Scientist: The target is gamma-glutamylcyclotransferase from Hyphomicrobiales.

Target sequence: MPLHFAYGSNMDAAAMARRCPHSRFLGRARLPRWRFVTLPSGFASVMADNRSSVHGALWDVPVSDIMALDRYEQVGQGLYVKKIIPVLREPFGSAPALVYIGAAANQGAAAPGYLVDILAAAQALELPPAYIGYLSHLLAEQRKGQRG

Starting minibinder: PTIAEQREMNKEHLDWVFAEYGENFTEDQQEKYDQLVDILENSYNSLESVEKFDEILIDLVHSVQQ

Structure prediction before any mutation:
């Protein structure tokens, strides 16, 4: 069954239960050599970056729920492509994971509340403090730009 | 999972990598693939060997997806 690496809204267990009711949380994982970004659409993506990692959740998603996940990523997130990329599981081991990557190459501001929701999910997962700090920094920078 | 279970998952994953990209491996990519096969067959029995496998696998996949 396909594994899904979630770095955005699918890190939220309640949201994932609604979208993919038959999925199972497998634990925390890291996507090495990628960086979390926000897109002009207002949603999240990842970009290749040899010096960064993205942290998130790994899900076992049955084929029946993959169609729902694909619809969500297309309707609510703009154009996303799917890739199979190795992620590193806690406590050890790599796994091939389905990752949704935004097709747009440029960065932009997240939709209102979106980074707040992602930050809350990341905190609930107890992702590494340095990574939570990075997400917090992105939110703070966005708020300065919006007030400014 | 156990190391034995992780070995089976990685064998399936490595087979997929070869099926998807193997026709076009460069000499360096083929060497990395051969190292991964060797580790799975002969030395995948400790956390150190799991981490070594993972490092090479990530390098290979990044290389073929560039």
């Amino acid at each position: 069954m396909p594994l899904h690496f979630a770095y955005g809204s699918n890190m939220d267990a309640a949201a994932m239960a609604r979208r993919c009711p038959h999925s199972r949380f497998l634990g925390r994982a890291r996507l090495p050599r990628w960086r979390f970004v926000t897109l002009p659409s207002g949603f999240a993506s990842v970009m290749a970056d040899n010096r960064s990692s993205v942290h998130g959740a790994l899900w076992d998603v049955p084929v029946s729920d993959i169609m729902a996940l694909d619809r969500y990523e297309q309707v609510g997130q703009g154009l996303y492509v799917k890739k199979i990329i190795p992620v590193l599981r806690e406590p050890f081991g790599s796994a091939p994971a389905l990752v949704y990557i935004g097709a747009a190459a440029n960065q932009g501001a997240a939709a209102p509340g979106y980074l707040v929701d992602i930050l809350a999910a990341a905190q609930a997962l107890e992702l590494p403090p340095a990574y939570i700090g990075y997400l917090s920094h992105l939110l703070a920078e966005q708020r300065k730009g919006q007030r400014g | 999972p156990t190391i034995a279970e992780q070995r089976e998952m990685n064998k399936e994953h490595l087979d997929w990598v070869f099926a998807e990209y193997g026709e076009n491996f460069t000499e360096d990519q083929q060497e990395k693939y051969d190292q991964l096969v060797d580790i799975l067959e002969n030395s995948y029995n400790s956390l150190e060997s799991v981490e070594k496998f993972d490092e090479i696998l990530i390098d290979l996949v990044h290389s073929v997806q560039q």

All structures and binding changes here come from computational prediction, not laboratory measurement.

The first round changes binder Ile3 to Glu and His13 to Gln. Ile3 touches target Phe92, and His13 touches target Pro86 and Pro96. What happens?

Colleague: The pair ranks far worse, and the binder can no longer be placed reliably. Losing nonpolar contact may be why, but neither mutation can be singled out. The starting design remains the reference, our running best.

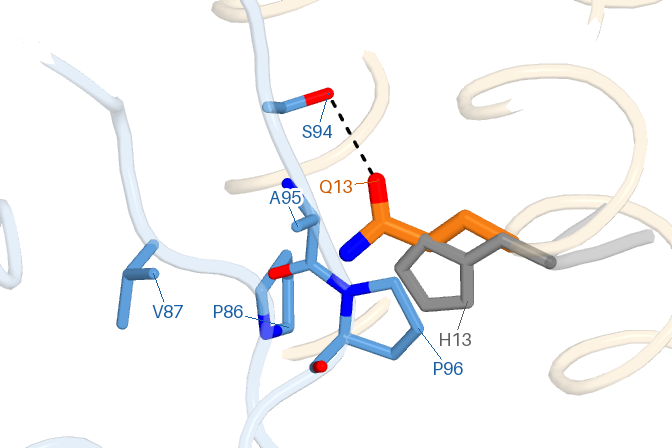
Binder His13 to Gln near target Pro86 and Pro96, with the old side chain gray, the new one orange and target residues blue. Here and below, any dashes link polar atoms that lie close in one sampled model; the text follows the consensus of the predictions, so the two can differ.

Scientist: What about binder His62 to Phe? The histidine only grazes target Arg33 and Asn50.

Colleague: That is predicted to boost binding, and it becomes the reference. Phe62 rests against target Arg33, Ala48 and Asn50, while binder Met9 gains target Pro96. The larger, nonpolar ring probably covers this patch more fully.

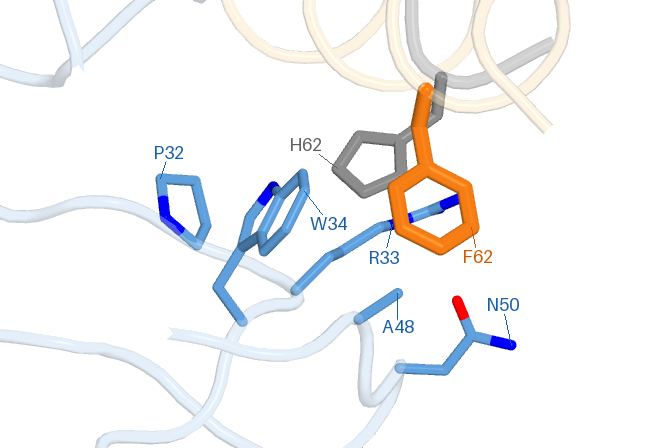
Binder His62 to Phe beside target Arg33, Ala48 and Asn50.

Scientist: Binder Leu47 lies against target Phe92. How does Leu47 to Glu fare?

Colleague: It is predicted to be neutral, so Leu47 stays. Glutamate still meets Phe92, perhaps using its methylene groups in place of leucine's hydrocarbon.

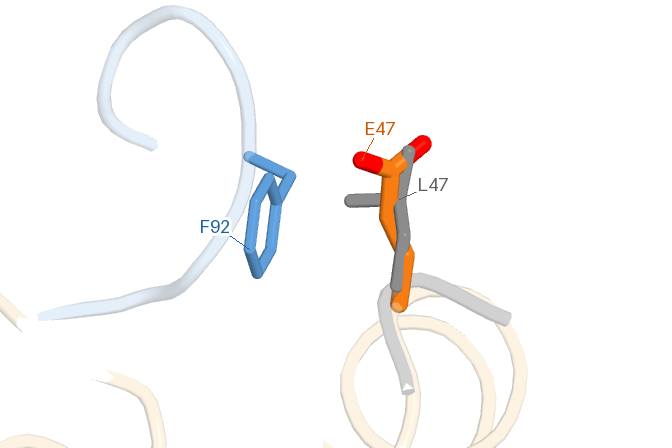
Binder Leu47 to Glu beside target Phe92.

Scientist: Next is binder Phe53 to Tyr, at a position with no consistent target contact.

Colleague: The design ranks better and becomes the reference. Tyr53 has no lasting contact either. Binder Met9 loses target Ala95 and Pro96, and binder Asn10 loses its hydrogen bond to target Ser94, so the contacts don't explain the gain.

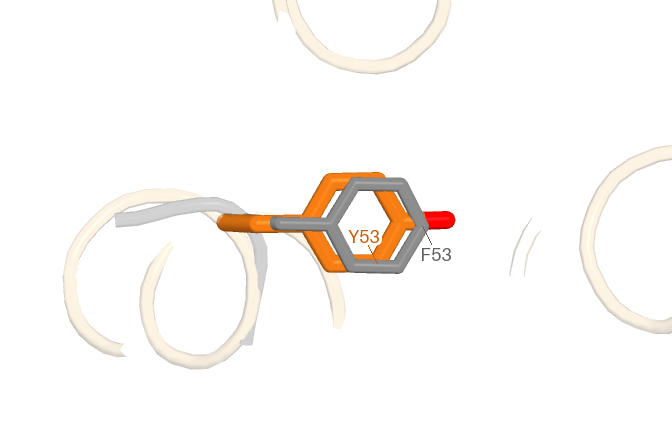
Binder Phe53 to Tyr, with no target residue close enough to draw.

Scientist: Now binder His13 to Ala with Asp54 to Thr. His13 touches target Pro96, while Asp54 sits against target Leu88 and Ser94 and hydrogen-bonds to the serine.

Colleague: By the model, this is far less likely to bind, and it is dropped. Ala13 keeps Pro96, and Thr54 keeps Ser94 but loses Leu88. Binder Gln6 trades its hydrogen bonds with target Arg89 and Ser94 for one to the Phe92 backbone. Removing a ring or adding a branched side chain could each spoil the fit.

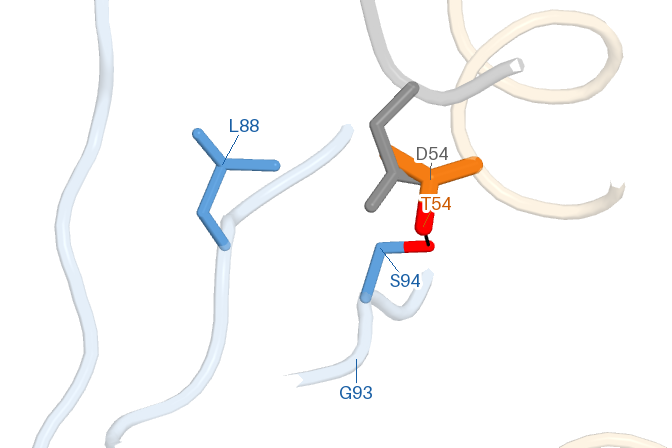
Binder Asp54 to Thr near target Leu88, Gly93 and Ser94.

Scientist: And binder Leu47 to Ile, at the contact with target Phe92?

Colleague: The ranking hardly moves, and the reference stands. Ile47 keeps that contact, though binder Gln6 loses its own with Phe92. A similar hydrocarbon seems to serve equally well.

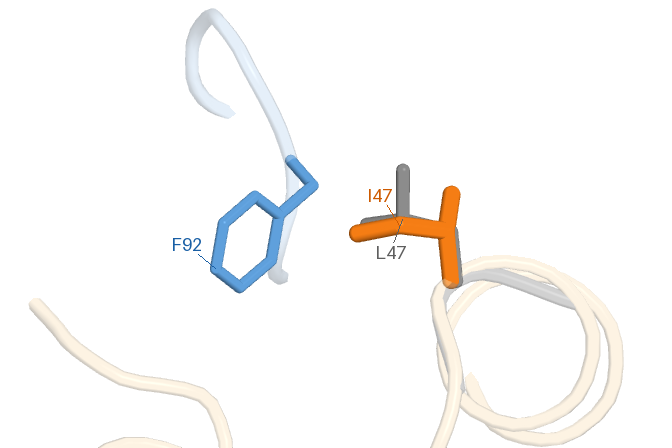
Binder Leu47 to Ile next to target Phe92.

Scientist: At that same Phe92 contact, what does binder Leu47 to Asp do?

Colleague: It is predicted to diminish binding, so leucine remains. Asp47 scarcely reaches Phe92 and binder Gln6 loses it, although binder Met9 and Phe62 gain contacts. Since glutamate is tolerated, charge alone is an unlikely cause. Aspartate probably offers the ring too little hydrocarbon.

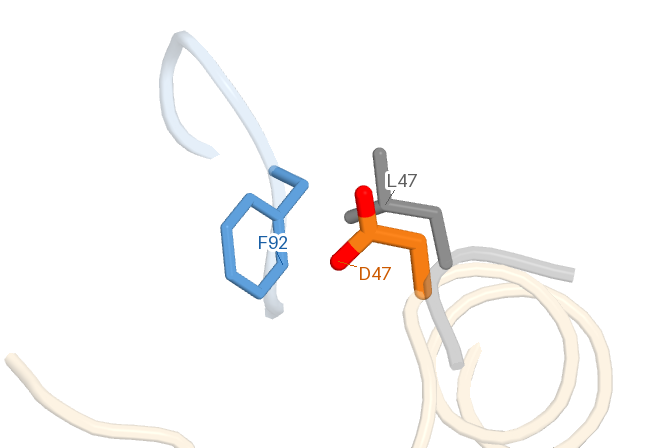
Binder Leu47 to Asp alongside target Phe92.

Scientist: Binder Asp54 touches target Leu88 and hydrogen-bonds to Ser94. What comes of Asp54 to Ser?

Colleague: Predicted binding is about the same, and Asp54 stays. Ser54 loses Leu88 but hydrogen-bonds to the Ser94 backbone, suggesting that a small polar group suffices. Binder Gln6 switches partners much as it does in the Thr54 round, so that switch alone is unlikely to explain the earlier drop.

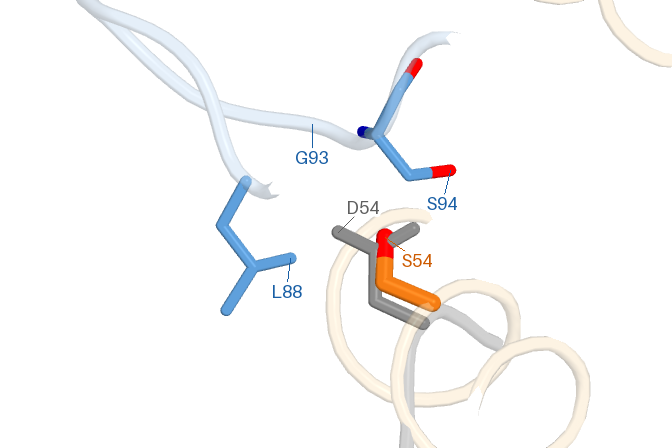
Binder Asp54 to Ser with target Leu88, Gly93 and Ser94.

Scientist: This round pairs binder Ile58 to Val with Gln65 to Met. Ile58 contacts target Pro32, Pro86 and Leu88, and Gln65 hydrogen-bonds to the backbone of target Ile84.

Colleague: Together they are predicted to be neutral, and neither is kept. Val58 retains only Pro32, while Met65 exchanges the hydrogen bond for contact with target Trp34, Lys83 and Ile85. A loss and a gain may cancel.

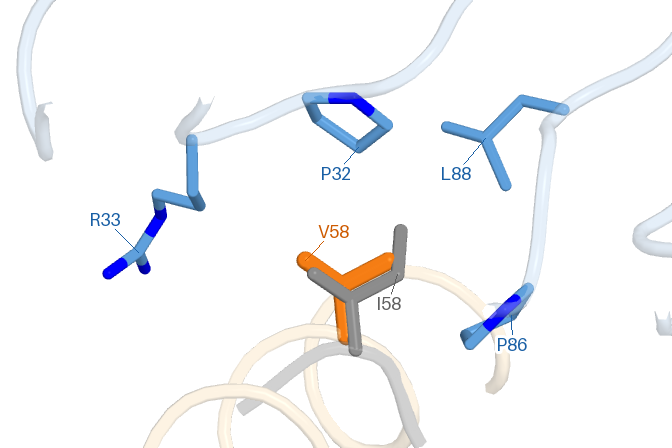
Binder Ile58 to Val near target Pro32, Pro86 and Leu88.

Scientist: Suppose binder Ile58 to Val comes with Val61 to Trp instead. Both original residues touch target Pro86.

Colleague: That ranks level with the reference, which stays. Val58 again holds only Pro32. Trp61 spreads over target Trp34, Lys83, Ile85 and Pro86 and hydrogen-bonds to the Ile84 backbone, but binder Gln65 loses its bond there and binder Leu57 loses Pro86. The big ring may replace about as much contact as the pair gives up.

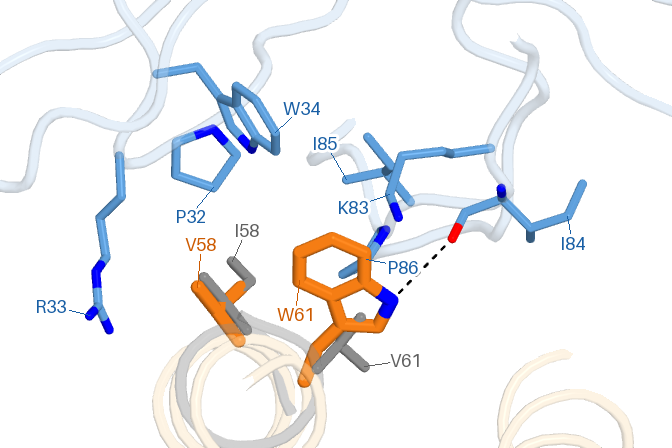
Binder Val61 to Trp and Ile58 to Val among target Pro32, Trp34, Ile84 and Pro86.

Scientist: How about binder Leu47 to Ile plus Asp54 to His? The leucine meets target Phe92, and the aspartate meets target Leu88 and Ser94.

Colleague: The combination is predicted to be strongly deleterious and is discarded. No dependable bound arrangement emerges. Ile47 alone is neutral, which points to His54, whose ring may be too bulky for a space that accepts aspartate or serine.

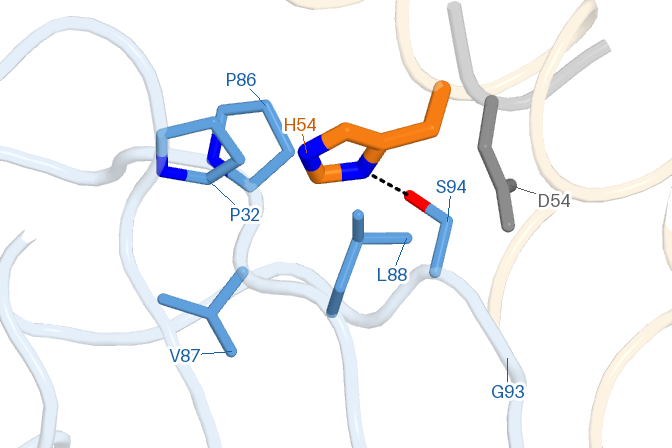
Binder Asp54 to His near target Leu88, Gly93 and Ser94.

Scientist: Binder Asp59 forms a salt bridge with target Arg33. What follows from Asp59 to Asn?

Colleague: It is about as likely to bind, by the model, so Asp59 remains. Asn59 hydrogen-bonds to Arg33, and the charge appears dispensable.

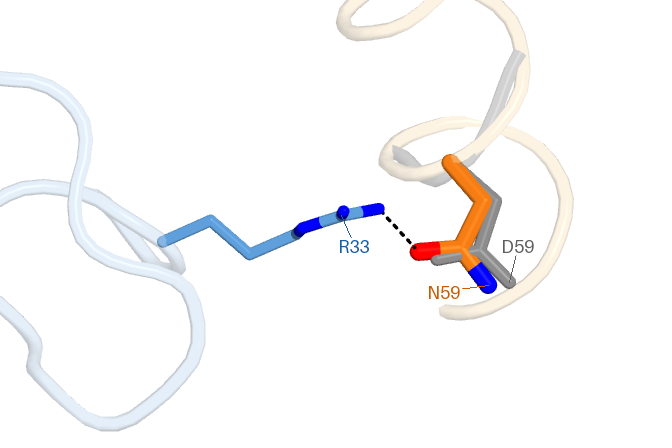
Binder Asp59 to Asn beside target Arg33.

Scientist: Next come binder Leu57 to Ala and Ile58 to Met. Both old residues touch target Pro86, and Ile58 also meets Pro32 and Leu88.

Colleague: Predicted binding falls sharply, and neither carries forward. The binder's placement becomes uncertain. Shortening one side chain and making its neighbor more flexible might undo a close nonpolar fit, but their effects can't be separated.

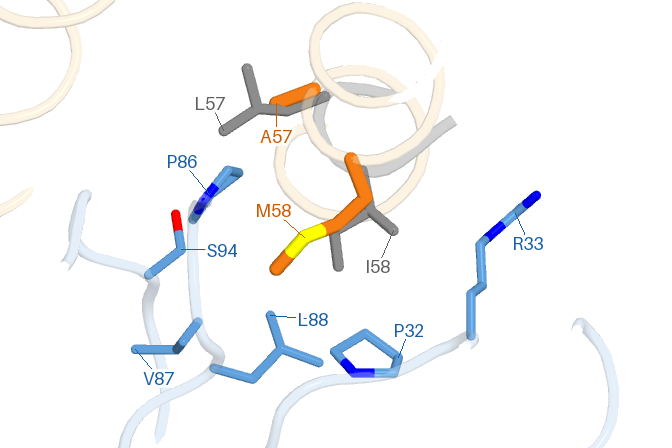
Binder Ile58 to Met and Leu57 to Ala near target Pro32, Pro86 and Leu88.

Scientist: What of binder Thr2 to Ile with Asp59 to Glu? Thr2 just brushes target Phe92, and Asp59 pairs with target Arg33.

Colleague: The prediction is neutral, leaving the reference unchanged. Ile2 settles against Phe92, while Glu59 makes only marginal contact with Arg33. Either the salt bridge matters little or new nonpolar contacts offset its loss.

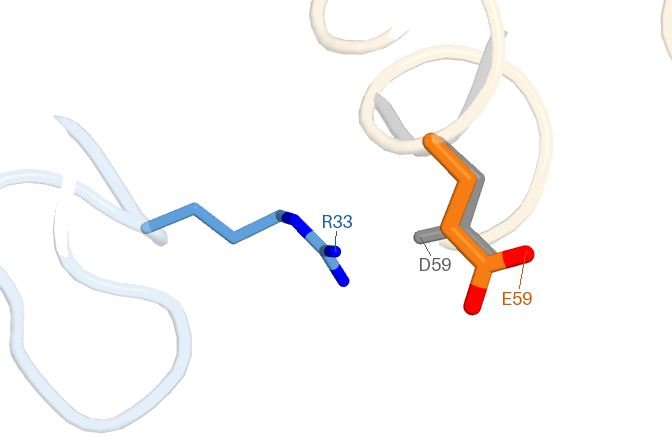
Binder Asp59 to Glu next to target Arg33.

Scientist: Now binder Met9 to Arg and Leu57 to Phe. Met9 skims target Arg89, and Leu57 rests on target Pro86.

Colleague: This ranks worse and is set aside. Phe57 keeps Pro86, but Arg9 puts a positive charge near Arg89. Binder Pro1 and Gln6 lose their contacts with that arginine, and binder Trp16 loses target Ile84. Repulsion is plausible, though the bulk of Phe57 could also contribute.

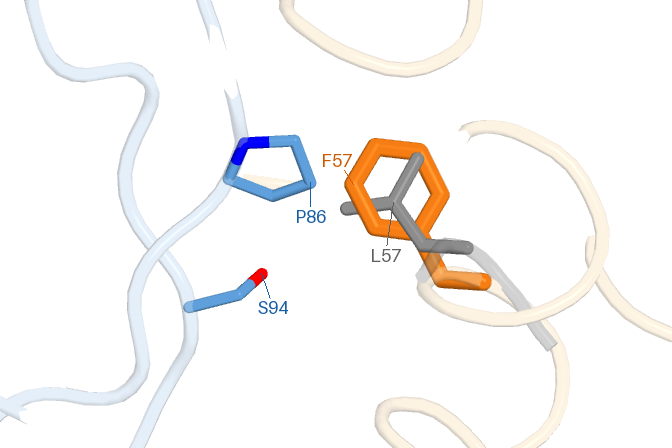
Binder Leu57 to Phe near target Pro86 and Ser94.

Scientist: And binder Thr2 to Ala, where the threonine lightly touches target Phe92?

Colleague: There is no appreciable change in rank, so Thr2 stays. Alanine's contact is equally faint, suggesting that neither side chain contributes much.

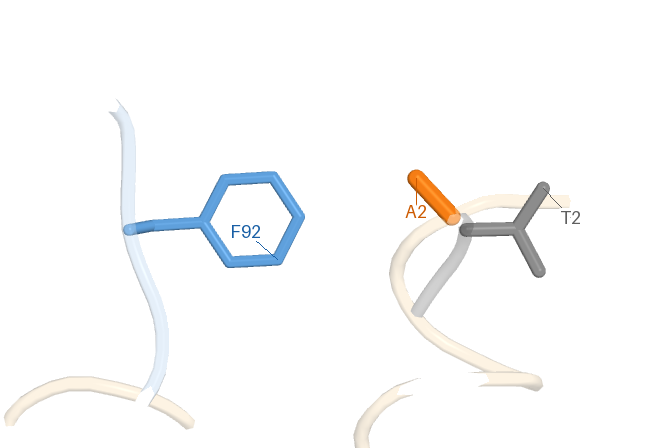
Binder Thr2 to Ala beside target Phe92.

Scientist: Take binder His13 to Phe with Gln65 to Leu. His13 contacts target Pro96, and Gln65 hydrogen-bonds to the target's Ile84 backbone.

Colleague: The pair is predicted to be beneficial and becomes the reference. Phe13 covers target Ile84, Pro86 and Pro96. Leu65 gives up the hydrogen bond and lies against target Lys83 and Ile85, while binder Met9 regains target Ala95 and Pro96. Broader nonpolar coverage probably helps, though the credit can't be assigned to either mutation alone.

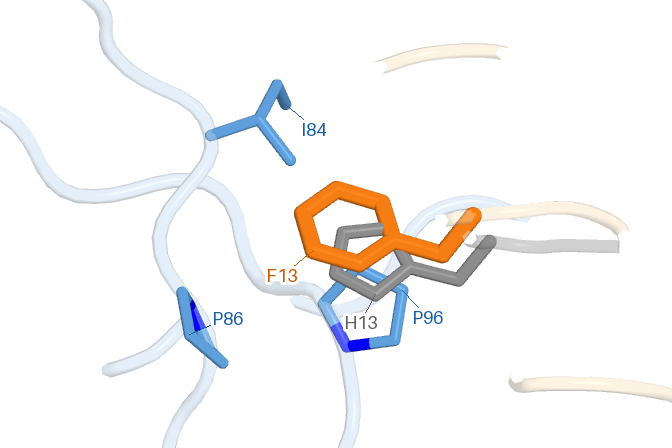
Binder His13 to Phe among target Ile84, Pro86 and Pro96.

Scientist: Binder Pro1 only grazes target Arg89 and Phe92. How does Pro1 to Lys do?

Colleague: It ranks about the same and isn't kept. Lys1 lies against Phe92 and hydrogen-bonds to its backbone, but brings like charge near Arg89, which loses its bond to binder Gln6. These effects may balance.

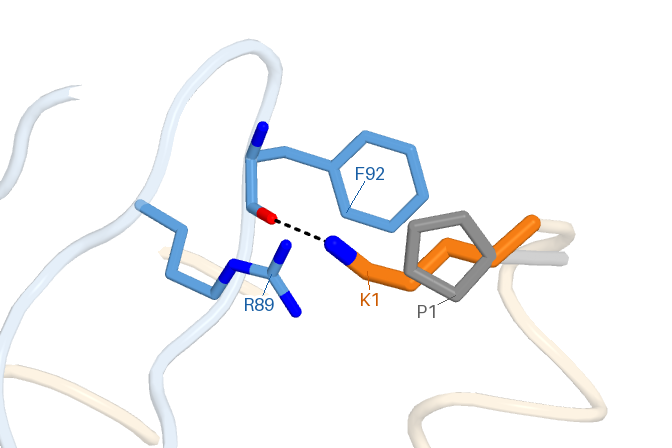
Binder Pro1 to Lys near target Arg89 and Phe92.

Scientist: Which design is best overall?

Colleague: The one carrying His13 to Phe, Phe53 to Tyr, His62 to Phe and Gln65 to Leu. It ranks far better than the start, with a confidently predicted interface.

Final sequence: PTIAEQREMNKEFLDWVFAEYGENFTEDQQEKYDQLVDILENSYNSLESVEKYDEILIDLVFSVLQ

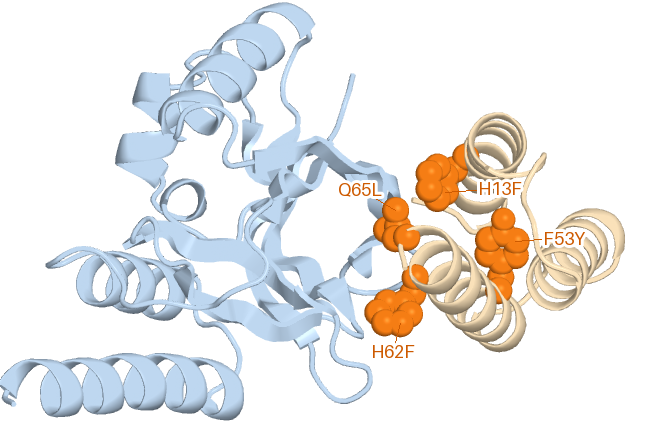
The whole final complex, with the target pale blue, the binder pale orange and side chains that differ from the start as orange spheres.

Scientist: So what does this target want from a binder?

Colleague: The predictions favor nonpolar coverage of its strands by the binder's first and third helices. That means aromatic rings at binder position 62, against target Arg33, Trp34, Ala48 and Asn50, and at 13, over target Ile84, Pro86 and Pro96. The gain with Phe13 is seen only alongside Leu65. Binder Trp16, Leu57, Ile58 and Val61 fill out this surface, and Tyr53 is favored without an evident contact.

At the target's loop, Phe92 is met by hydrocarbon from binder positions 3, 47 and 50. Position 54 suits a small hydrogen-bonding partner for target Ser94, such as aspartate or serine, whereas positions 1, 2 and 59 look tolerant.

The predictions disfavor aspartate at 47 and probably bulk at 54. Paired mutations also suggest caution with removing the ring at 13, putting glutamate at 3, remodeling 57 and 58 together, or placing arginine at 9 beside target Arg89.